How does a small protein hold on to a helical surface where greasy side chains lie among charged ones? Covering the nonpolar groups is favorable, but stripping water from the charges next to them has a cost. That is the problem posed by the serine-protein kinase RsbW from Thermotogota, approached here with a nanobody.

The target sequence, possibly one domain of the protein: MTERLSIEFNAIIDHVRVIRGALRSFLRSKEINATQVFDTELALSEAVVNVIKHTYRFEPTQTVYLTILWEPEERACTFLLEDSGKTVSPEKMLSRDLDDLKDHGLGVYIIKSLMDEVTYSPREDGSGNRLTMKKRFRP

The starting nanobody: EVQLVESGGGLVQPGGSLRLSCAASGGTSSDDVYGWFRQAPGKEREFVAAISLKGGPTAYADSVKGRFTISADNSKNTAYLQMNSLKPEDTAVYYCAKDNDDYNEDWGQGTLVTVSS

Predicted starting complex, target first:
């Protein structure tokens, strides 16, 4: 059965530690080994930091939306990380990927290396952006 | 504020080994992560390895797993990348990077590794 965990939090950098802890507990409950837990934790935390730091410029009243989907048959997680930042025109968003972001942070390289699939797109309601990341876990 | 100095690069034959060092100065230790990245001519920079100074977990790009080992010595504010079984494809400028307390990244100047017979 697909499981869903949804977390909304203010763009306060200290919440990154809370998100890391929640993810660690969630993945350990799925018997994911420590190495893969850390890989996932590192990539997700870098993605959250990118939203807080680069999209929201540390404005604490902004909201970050994180959805975690667990697919037990694939042993995979899908992460939907959404923000309310400015979107580019729809034409530019159709095939956008993570390489289009500026690269002054560790996060872009880490996310691309540690996640199996990464897609950047507008939110369905047009109110911001969505980063979709998927990780398949090996036994 | 933090200065990162890489060392240990050089010319090595395929199958050889090198150990890179990244010494940090000018900043404070915290819940930081050291990272190693590399960039070959004409290619984009790519992730190589990372280590968390808190607890010591490590992460590696698939292309280096089993061959490279990242480590850190907190008493020396230094991270290391032990590179074994080097291949010509590992030829690149290797950069050290470190997150600081404000999640701003500091980068070193890079050290060249050339793997050629």
């Amino acid at each position: 059965m697909t499981e869903r965990l949804s977390i909304e939090f203010n763009a306060i950098i200290d919440h990154v530690r809370v998100i890391r802890g929640a993810l660690r507990s969630f993945l350990r409950s799925k018997e994911i080994n420590a190495t893969q837990v850390f890989d996932t934790e590192l990539a997700l935390s870098e993605a959250v930091v990118n939203v807080i730091k680069h999209t929201y410029r540390f404005e604490p009243t902004q909201t970050v939306y994180l959805t975690i989907l667990w697919e037990p048959e694939e042993r995979a997680c899908t992460f939907l990380l959404e923000d309310s930042g400015k979107t580019v025109s729809p034409e530019k968003m159709l095939s956008r990927d993570l390489d289009d972001l500026k690269d002054h942070g560790l996060g872009v390289y880490i996310i691309k290396s540690l996640m199996d699939e990464v897609t950047y797109s507008p939110r369905e309601d047009g109110s911001g952006n969505r980063l979709t990341m998927k990780k398949r876990f090996r036994p | 504020e933090v200065q990162l100095v890489e060392s240990g690069g050089g010319l090595v034959q395929p199958g050889g080994s090198l150990r890179l060092s990244c010494a940090a100065s000018g900043g404070t230790s915290s819940d930081d992560v050291y990272g190693w990245f590399r960039q070959a001519p004409g290619k984009e920079r790519e992730f190589v390895a990372a280590i968390s100074l808190k607890g010591g977990p490590t992460a590696y790009a698939d292309s280096v797993k089993g061959r490279f080992t990242i480590s850190a010595d907190n008493s020396k504010n230094t991270a290391y990348l032990q590179m074994n079984s080097l291949k010509p494809e590992d030829t690149a400028v290797y950069y050290c990077a470190k997150d600081n307390d404000d999640y701003n990244e500091d980068w070193g100047q890079g050290t060249l590794v050339t793997v050629s017979s």

Numbering runs sequentially along each chain and follows no antibody scheme. The structures are computed, and each effect on binding is a judgment drawn from the modelled interface, never a measurement. Every variant is built on the running best and compared with it. At first that is the starting design, which the model cannot place on the target with confidence.

What does N104I, in the nanobody's CDR3 loop, do?

Prediction: binding is about unchanged, and the starting design remains the running best. A polar amide becomes a branched hydrocarbon, but I104 finds no consistent partner on the target. A greasy side chain presumably has little to offer without a surface to cover.

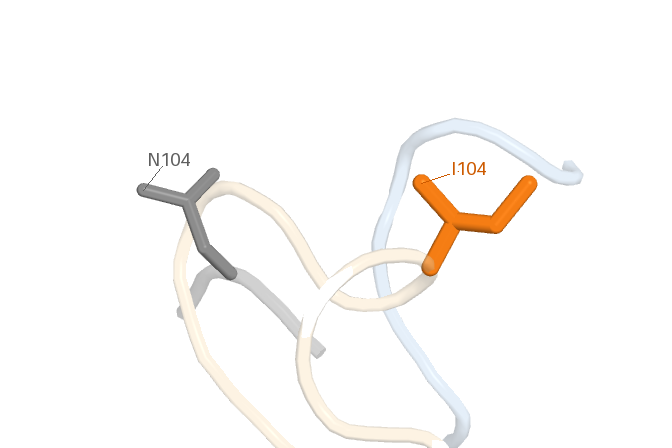
N104I is shown with the old binder laid onto the new pose and no target residue near enough to draw; close-ups use gray for the old side chain, orange for the new and blue for the target. Here and below, any dashes link polar atoms that lie close in one sampled model; the text counts only contacts that most of the models share.

What about Y103E, one position earlier?

Prediction: the variant binds worse. An aromatic ring gives way to a negatively charged carboxylate. Neither design has a dependable placement on the target, so no particular contact explains the loss.

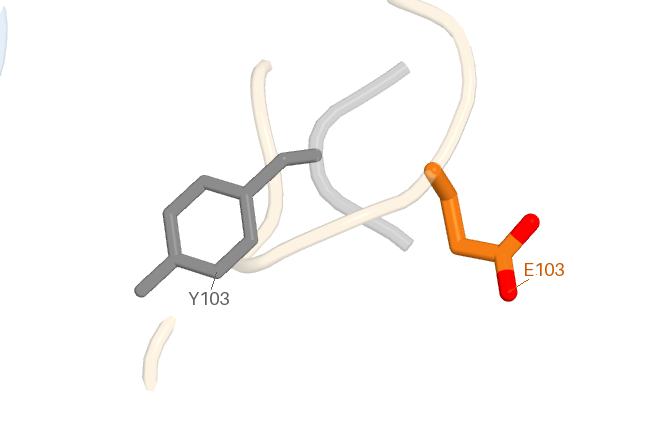
Y103E is shown with the old binder laid onto the new pose and no target residue in range.

How does D102V, also in CDR3, fare?

Prediction: the modelled interface deteriorates. The edit removes a negative charge and adds a small hydrophobic branch. The binding orientation is uncertain before and after, which leaves the cause open.

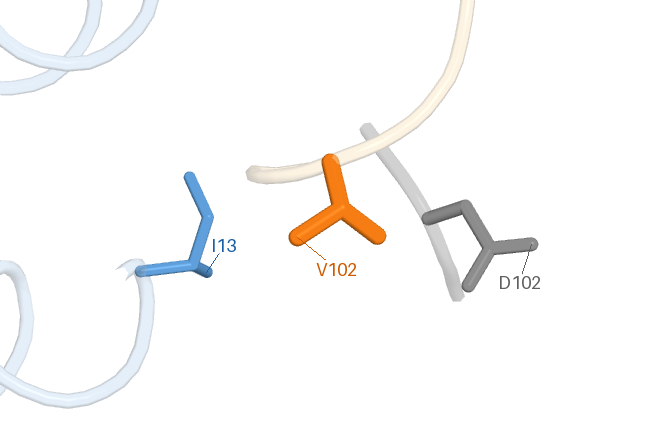
D102V appears with target I13.

What follows from T58N, in CDR2?

Prediction: binding stays roughly level, and the edit is not kept. One small polar side chain replaces another, and the nanobody still has no well-defined position on the target.

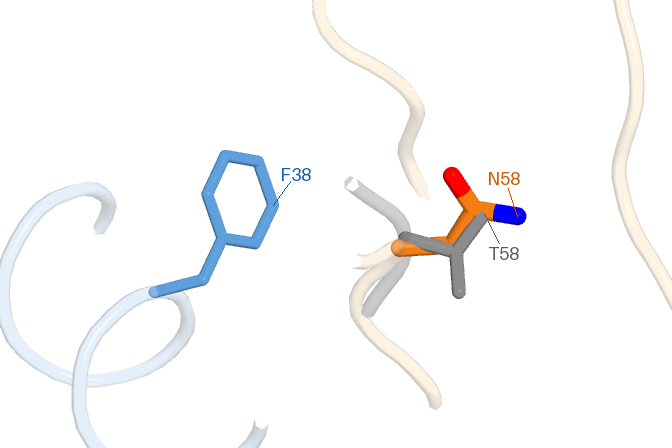
T58N appears with target F38.

What happens with Y103P in CDR3?

Prediction: the variant binds more weakly. Proline removes the aromatic ring, restricts the backbone and lacks an amide hydrogen to donate. Any of these could matter, but with both placements uncertain we cannot choose among them.

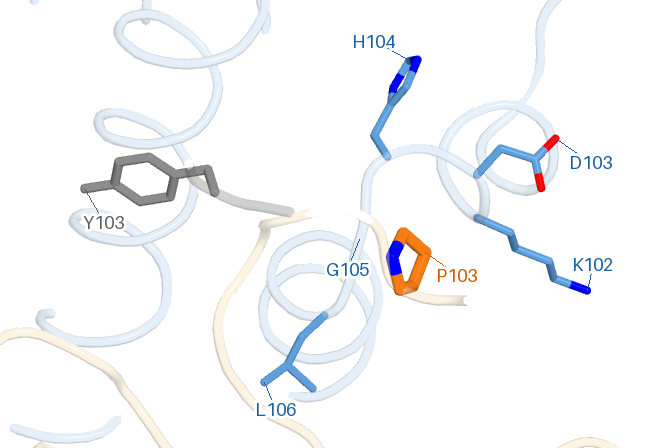
Y103P is shown with the old binder laid onto the new pose, alongside target K102, D103, H104, G105 and L106.

And N100D, in the same loop?

Prediction: a large gain, making this variant the running best. The side chain keeps nearly the same shape while acquiring a negative charge, and the nanobody now takes up a defined pose. Yet D100 makes no lasting contact with the target, so direct contacts do not explain the gain. It may influence the shape of CDR3, though that is conjecture.

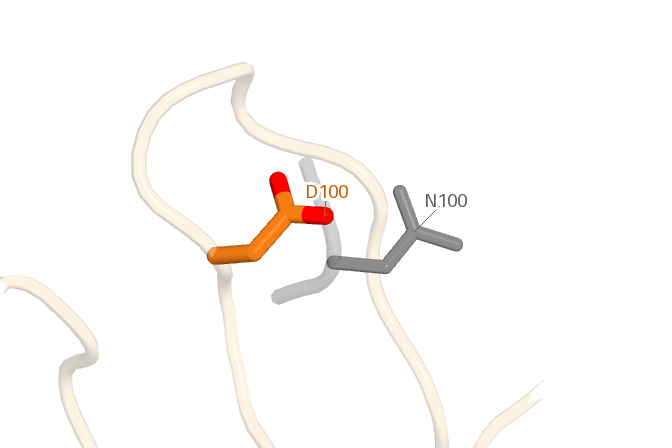
N100D is shown with no target residue close enough to draw.

With D100 in place, what does L53P do in CDR2?

Prediction: the modelled interface deteriorates. Neither leucine nor proline holds a steady contact with the target here. Elsewhere, nanobody Y103 gains packing against target I13, but the variant still loses ground. One possibility is that proline constrains CDR2 in an unhelpful shape.

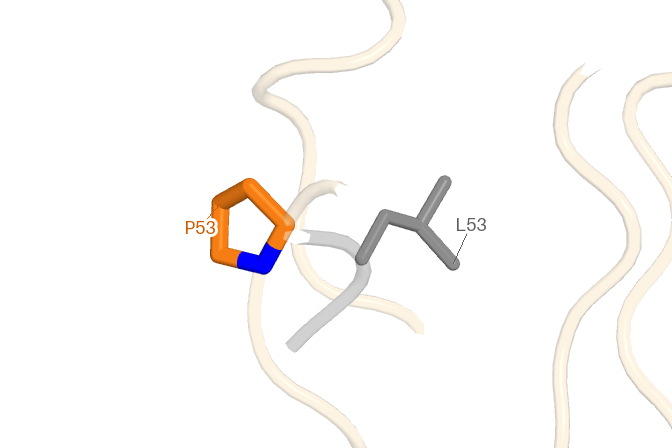
L53P is shown with no target residue within drawing distance.

How does T58V, further along CDR2, compare?

Prediction: the variant binds far worse. Nanobody T58 only grazes target F38 and D39, and valine grazes the same residues plus T35. Such faint contacts hardly explain so large a loss. Valine has threonine's shape with a methyl in place of the hydroxyl, so polarity may matter at this edge of the site. The neutral result for asparagine fits that idea, although it comes from a design with no reliable pose.

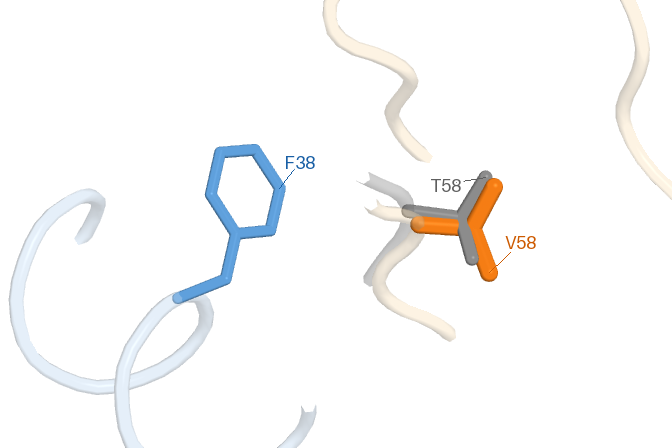
T58V appears with target F38.

What is the effect of Y103L in CDR3?

Prediction: a large loss. In the running best, nanobody Y103 lies against target V16 and V49, hydrogen-bonds to R20, and makes a backbone hydrogen bond with K53. With leucine, the model can no longer place the nanobody confidently. Tyrosine offers a broad ring and a polar tip, which plausibly suits a nonpolar patch bordered by charges in a way leucine cannot.

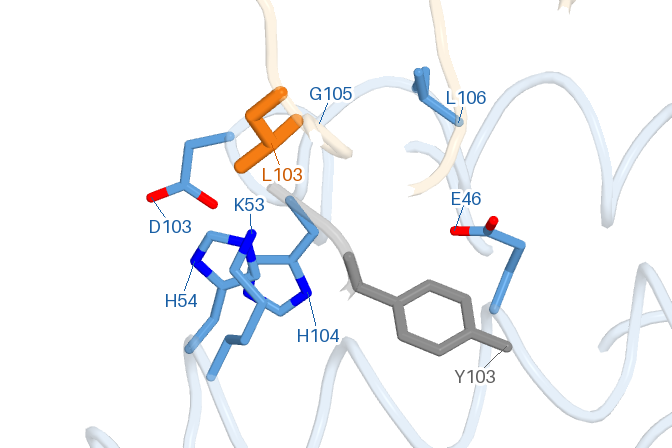
Y103L is laid onto the earlier design's pose, with target E46, K53, H54, D103, H104, G105 and L106.

What does A50V, at the start of CDR2, bring?

Prediction: binding is much weaker. Nanobody A50 just brushes target L42, which might suggest a gap to fill, but with valine the defined pose is lost. The likely reading is that there is little spare room here, even for a small branch.

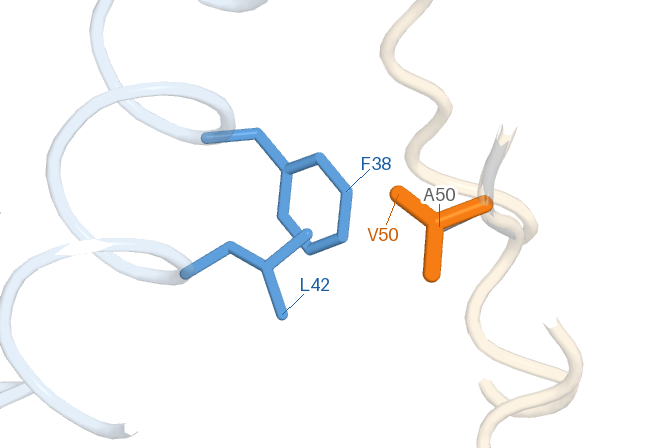
A50V is laid onto the earlier design's pose, with target F38 and L42.

Does the same substitution at another CDR2 position, A59V, behave alike?

Prediction: the modelled interface deteriorates sharply. The methyl group of nanobody A59 rests against the ring of target F38, whereas the valine variant has no reliable pose. Both side chains are nonpolar, so bulk or branching is the more probable trouble.

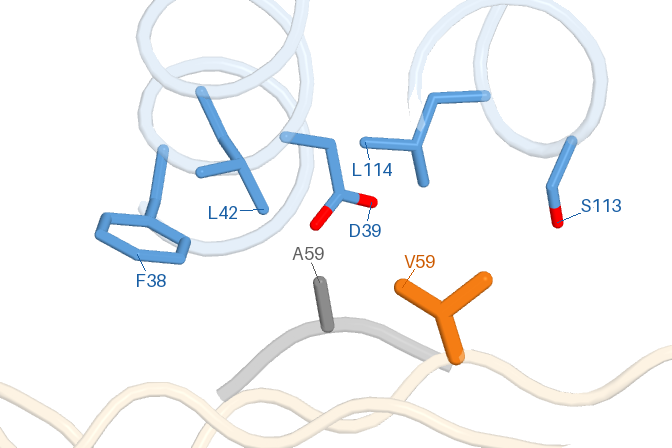
A59V appears with target F38, D39, L42, S113 and L114.

What about A59L?

Prediction: this variant also binds far worse. Leucine branches one carbon further from the backbone, yet the settled pose that holds A59 against target F38 is again lost. That points toward overall size more than the position of the branch.

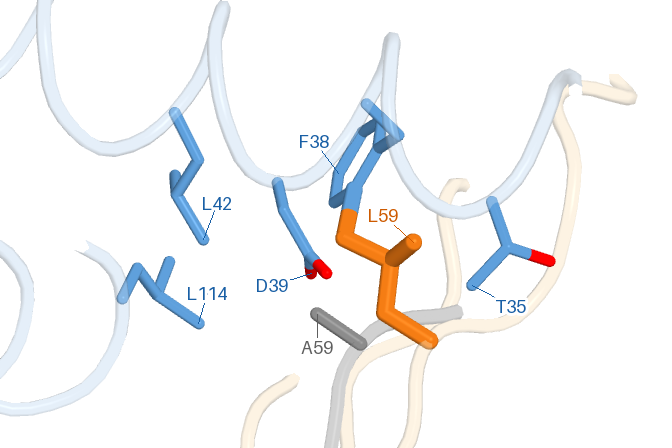
A59L appears with target T35, F38, D39, L42 and L114.

What does V33L, in CDR1, do?

Prediction: the modelled interface improves, and V33L joins N100D in the running best. Valine only skims target L42, while the longer leucine packs against it. The extra reach seems to close a gap between nonpolar surfaces. Elsewhere, nanobody Y103 picks up target I13, and nanobody D102 is no longer close to the similarly charged target D14. These changes may contribute too.

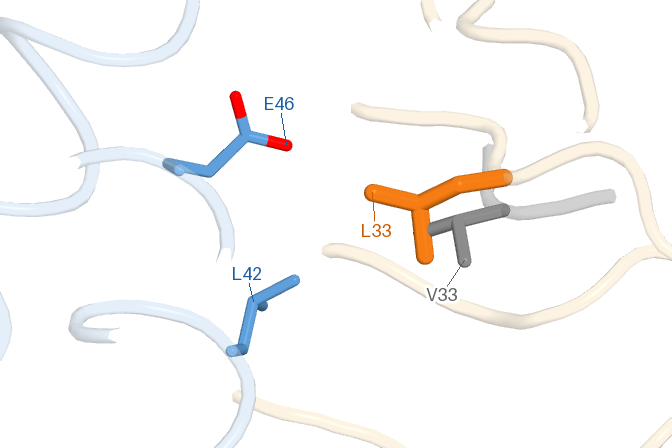
V33L appears with target L42 and E46.

On this background, how does A59N fare in CDR2?

Prediction: a large loss. Alanine still sits against target F38, and with the polar asparagine the placement becomes uncertain. Valine, leucine and asparagine differ in chemistry but are all bigger than alanine, so a tight fit is the simplest inference.

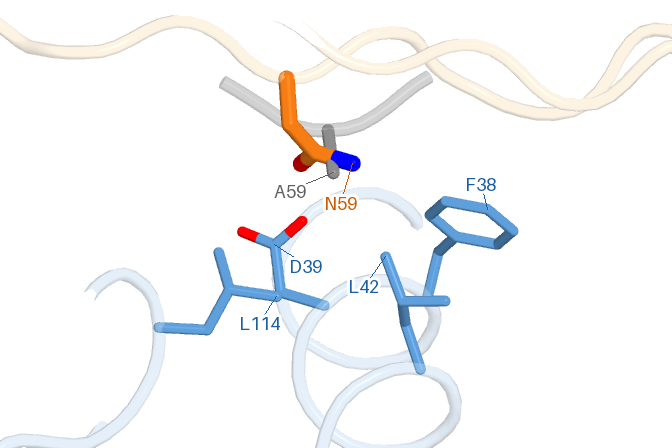
A59N appears with target F38, D39, L42 and L114.

What comes of Y103G in CDR3?

Prediction: the variant binds worse. Glycine keeps the backbone hydrogen bond with target K53 but gives up tyrosine's packing against I13, V16 and V49. A new salt bridge between nanobody K65 and target D39 apparently does not make up for it. Each replacement tried for Y103 is unfavorable, which suggests that its ring matters. The contacts do not show why leucine, on the earlier background, costs more than glycine does here.

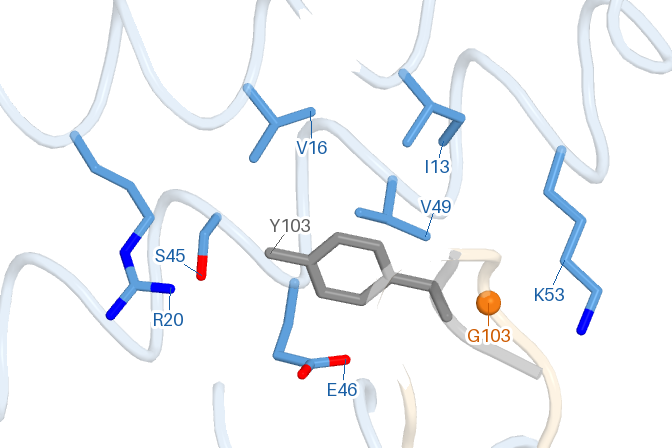
Y103G appears with target I13, V16, R20, S45, E46, V49 and K53.

What does D99E, in the nanobody's CDR3, change?

Prediction: binding is stronger, and the edit is carried into the running best. Both aspartate and glutamate pack against target L106, and both lie near the negative charge of target E46. The partners are the same, so they do not explain the gain. Perhaps the extra methylene fits L106 better or lets the carboxylate find a more comfortable position.

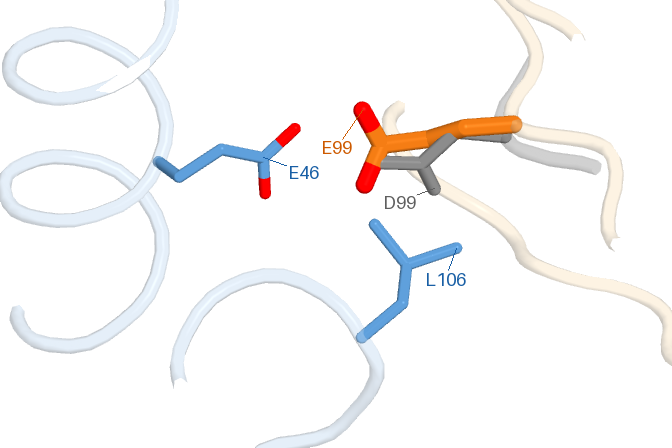
D99E appears with target E46 and L106.

What happens with A50F in CDR2?

Prediction: the variant binds far worse. In place of alanine's light touch on target L42, phenylalanine packs against target I110 and S113, and the pose shifts. Nanobody Y103 gains packing on target S45 and E46 and a hydrogen bond to S45. However, framework F37 loses target I110, and framework E44 loses its salt bridge with target K112, though it also escapes the like charge of target D99. As with valine, added bulk at position 50 seems to disturb the wider fit.

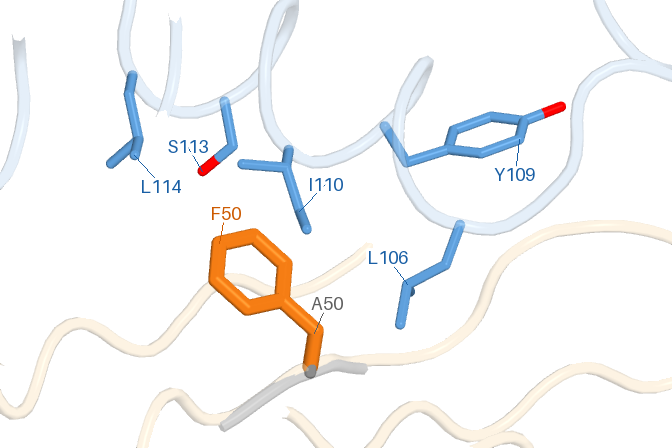
A50F is shown with the old binder laid onto the new pose, alongside target L106, Y109, I110, S113 and L114.

The best design overall is V33L/D99E/N100D, which has a confidently modelled interface and is predicted to bind far better than the start.

Its sequence: EVQLVESGGGLVQPGGSLRLSCAASGGTSSDDLYGWFRQAPGKEREFVAAISLKGGPTAYADSVKGRFTISADNSKNTAYLQMNSLKPEDTAVYYCAKEDDDYNEDWGQGTLVTVSS

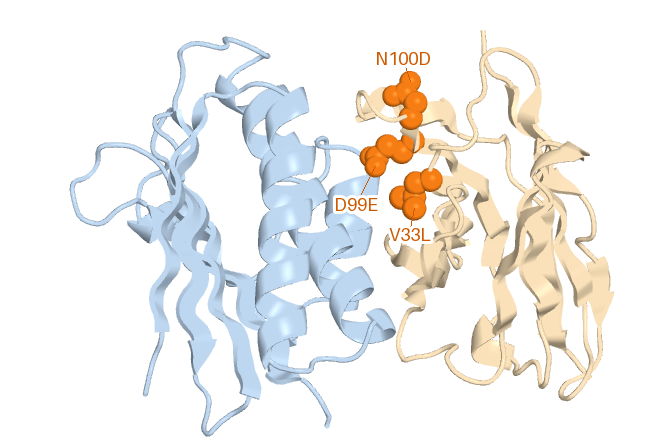
The final complex has the target in pale blue, the nanobody in pale orange and the side chains that differ from the start as orange spheres.

So what does this target want from a binder? The predictions favor broad, closely fitted cover for its nonpolar helical surfaces. Nanobody framework residues F37, R45, F47 and W107, mostly aromatic, together cover target L106, Y109, I110, S113 and L114. Nanobody E44 pairs with target K112, and E105 packs against target G105 and L106 while hydrogen-bonding to the L106 backbone. None of these nanobody positions is edited, so their importance is inferred from contacts alone.

In the loops, the predictions favor tyrosine at 103 against target I13, V16 and V49, leucine at 33 to reach target L42, and glutamate at 99 beside target L106. They strongly favor aspartate over asparagine at 100, although it has no steady target partner. Around target F38, where nanobody S52, P57 and A59 pack, the fit appears tight: position 59 does best as alanine, as does position 50 near target L42.

The predictions argue against enlarging either alanine, replacing Y103, or putting proline at 53 or valine at 58. Extra nonpolar bulk seems useful where it closes a gap, as at 33, and costly where the two surfaces leave it no room.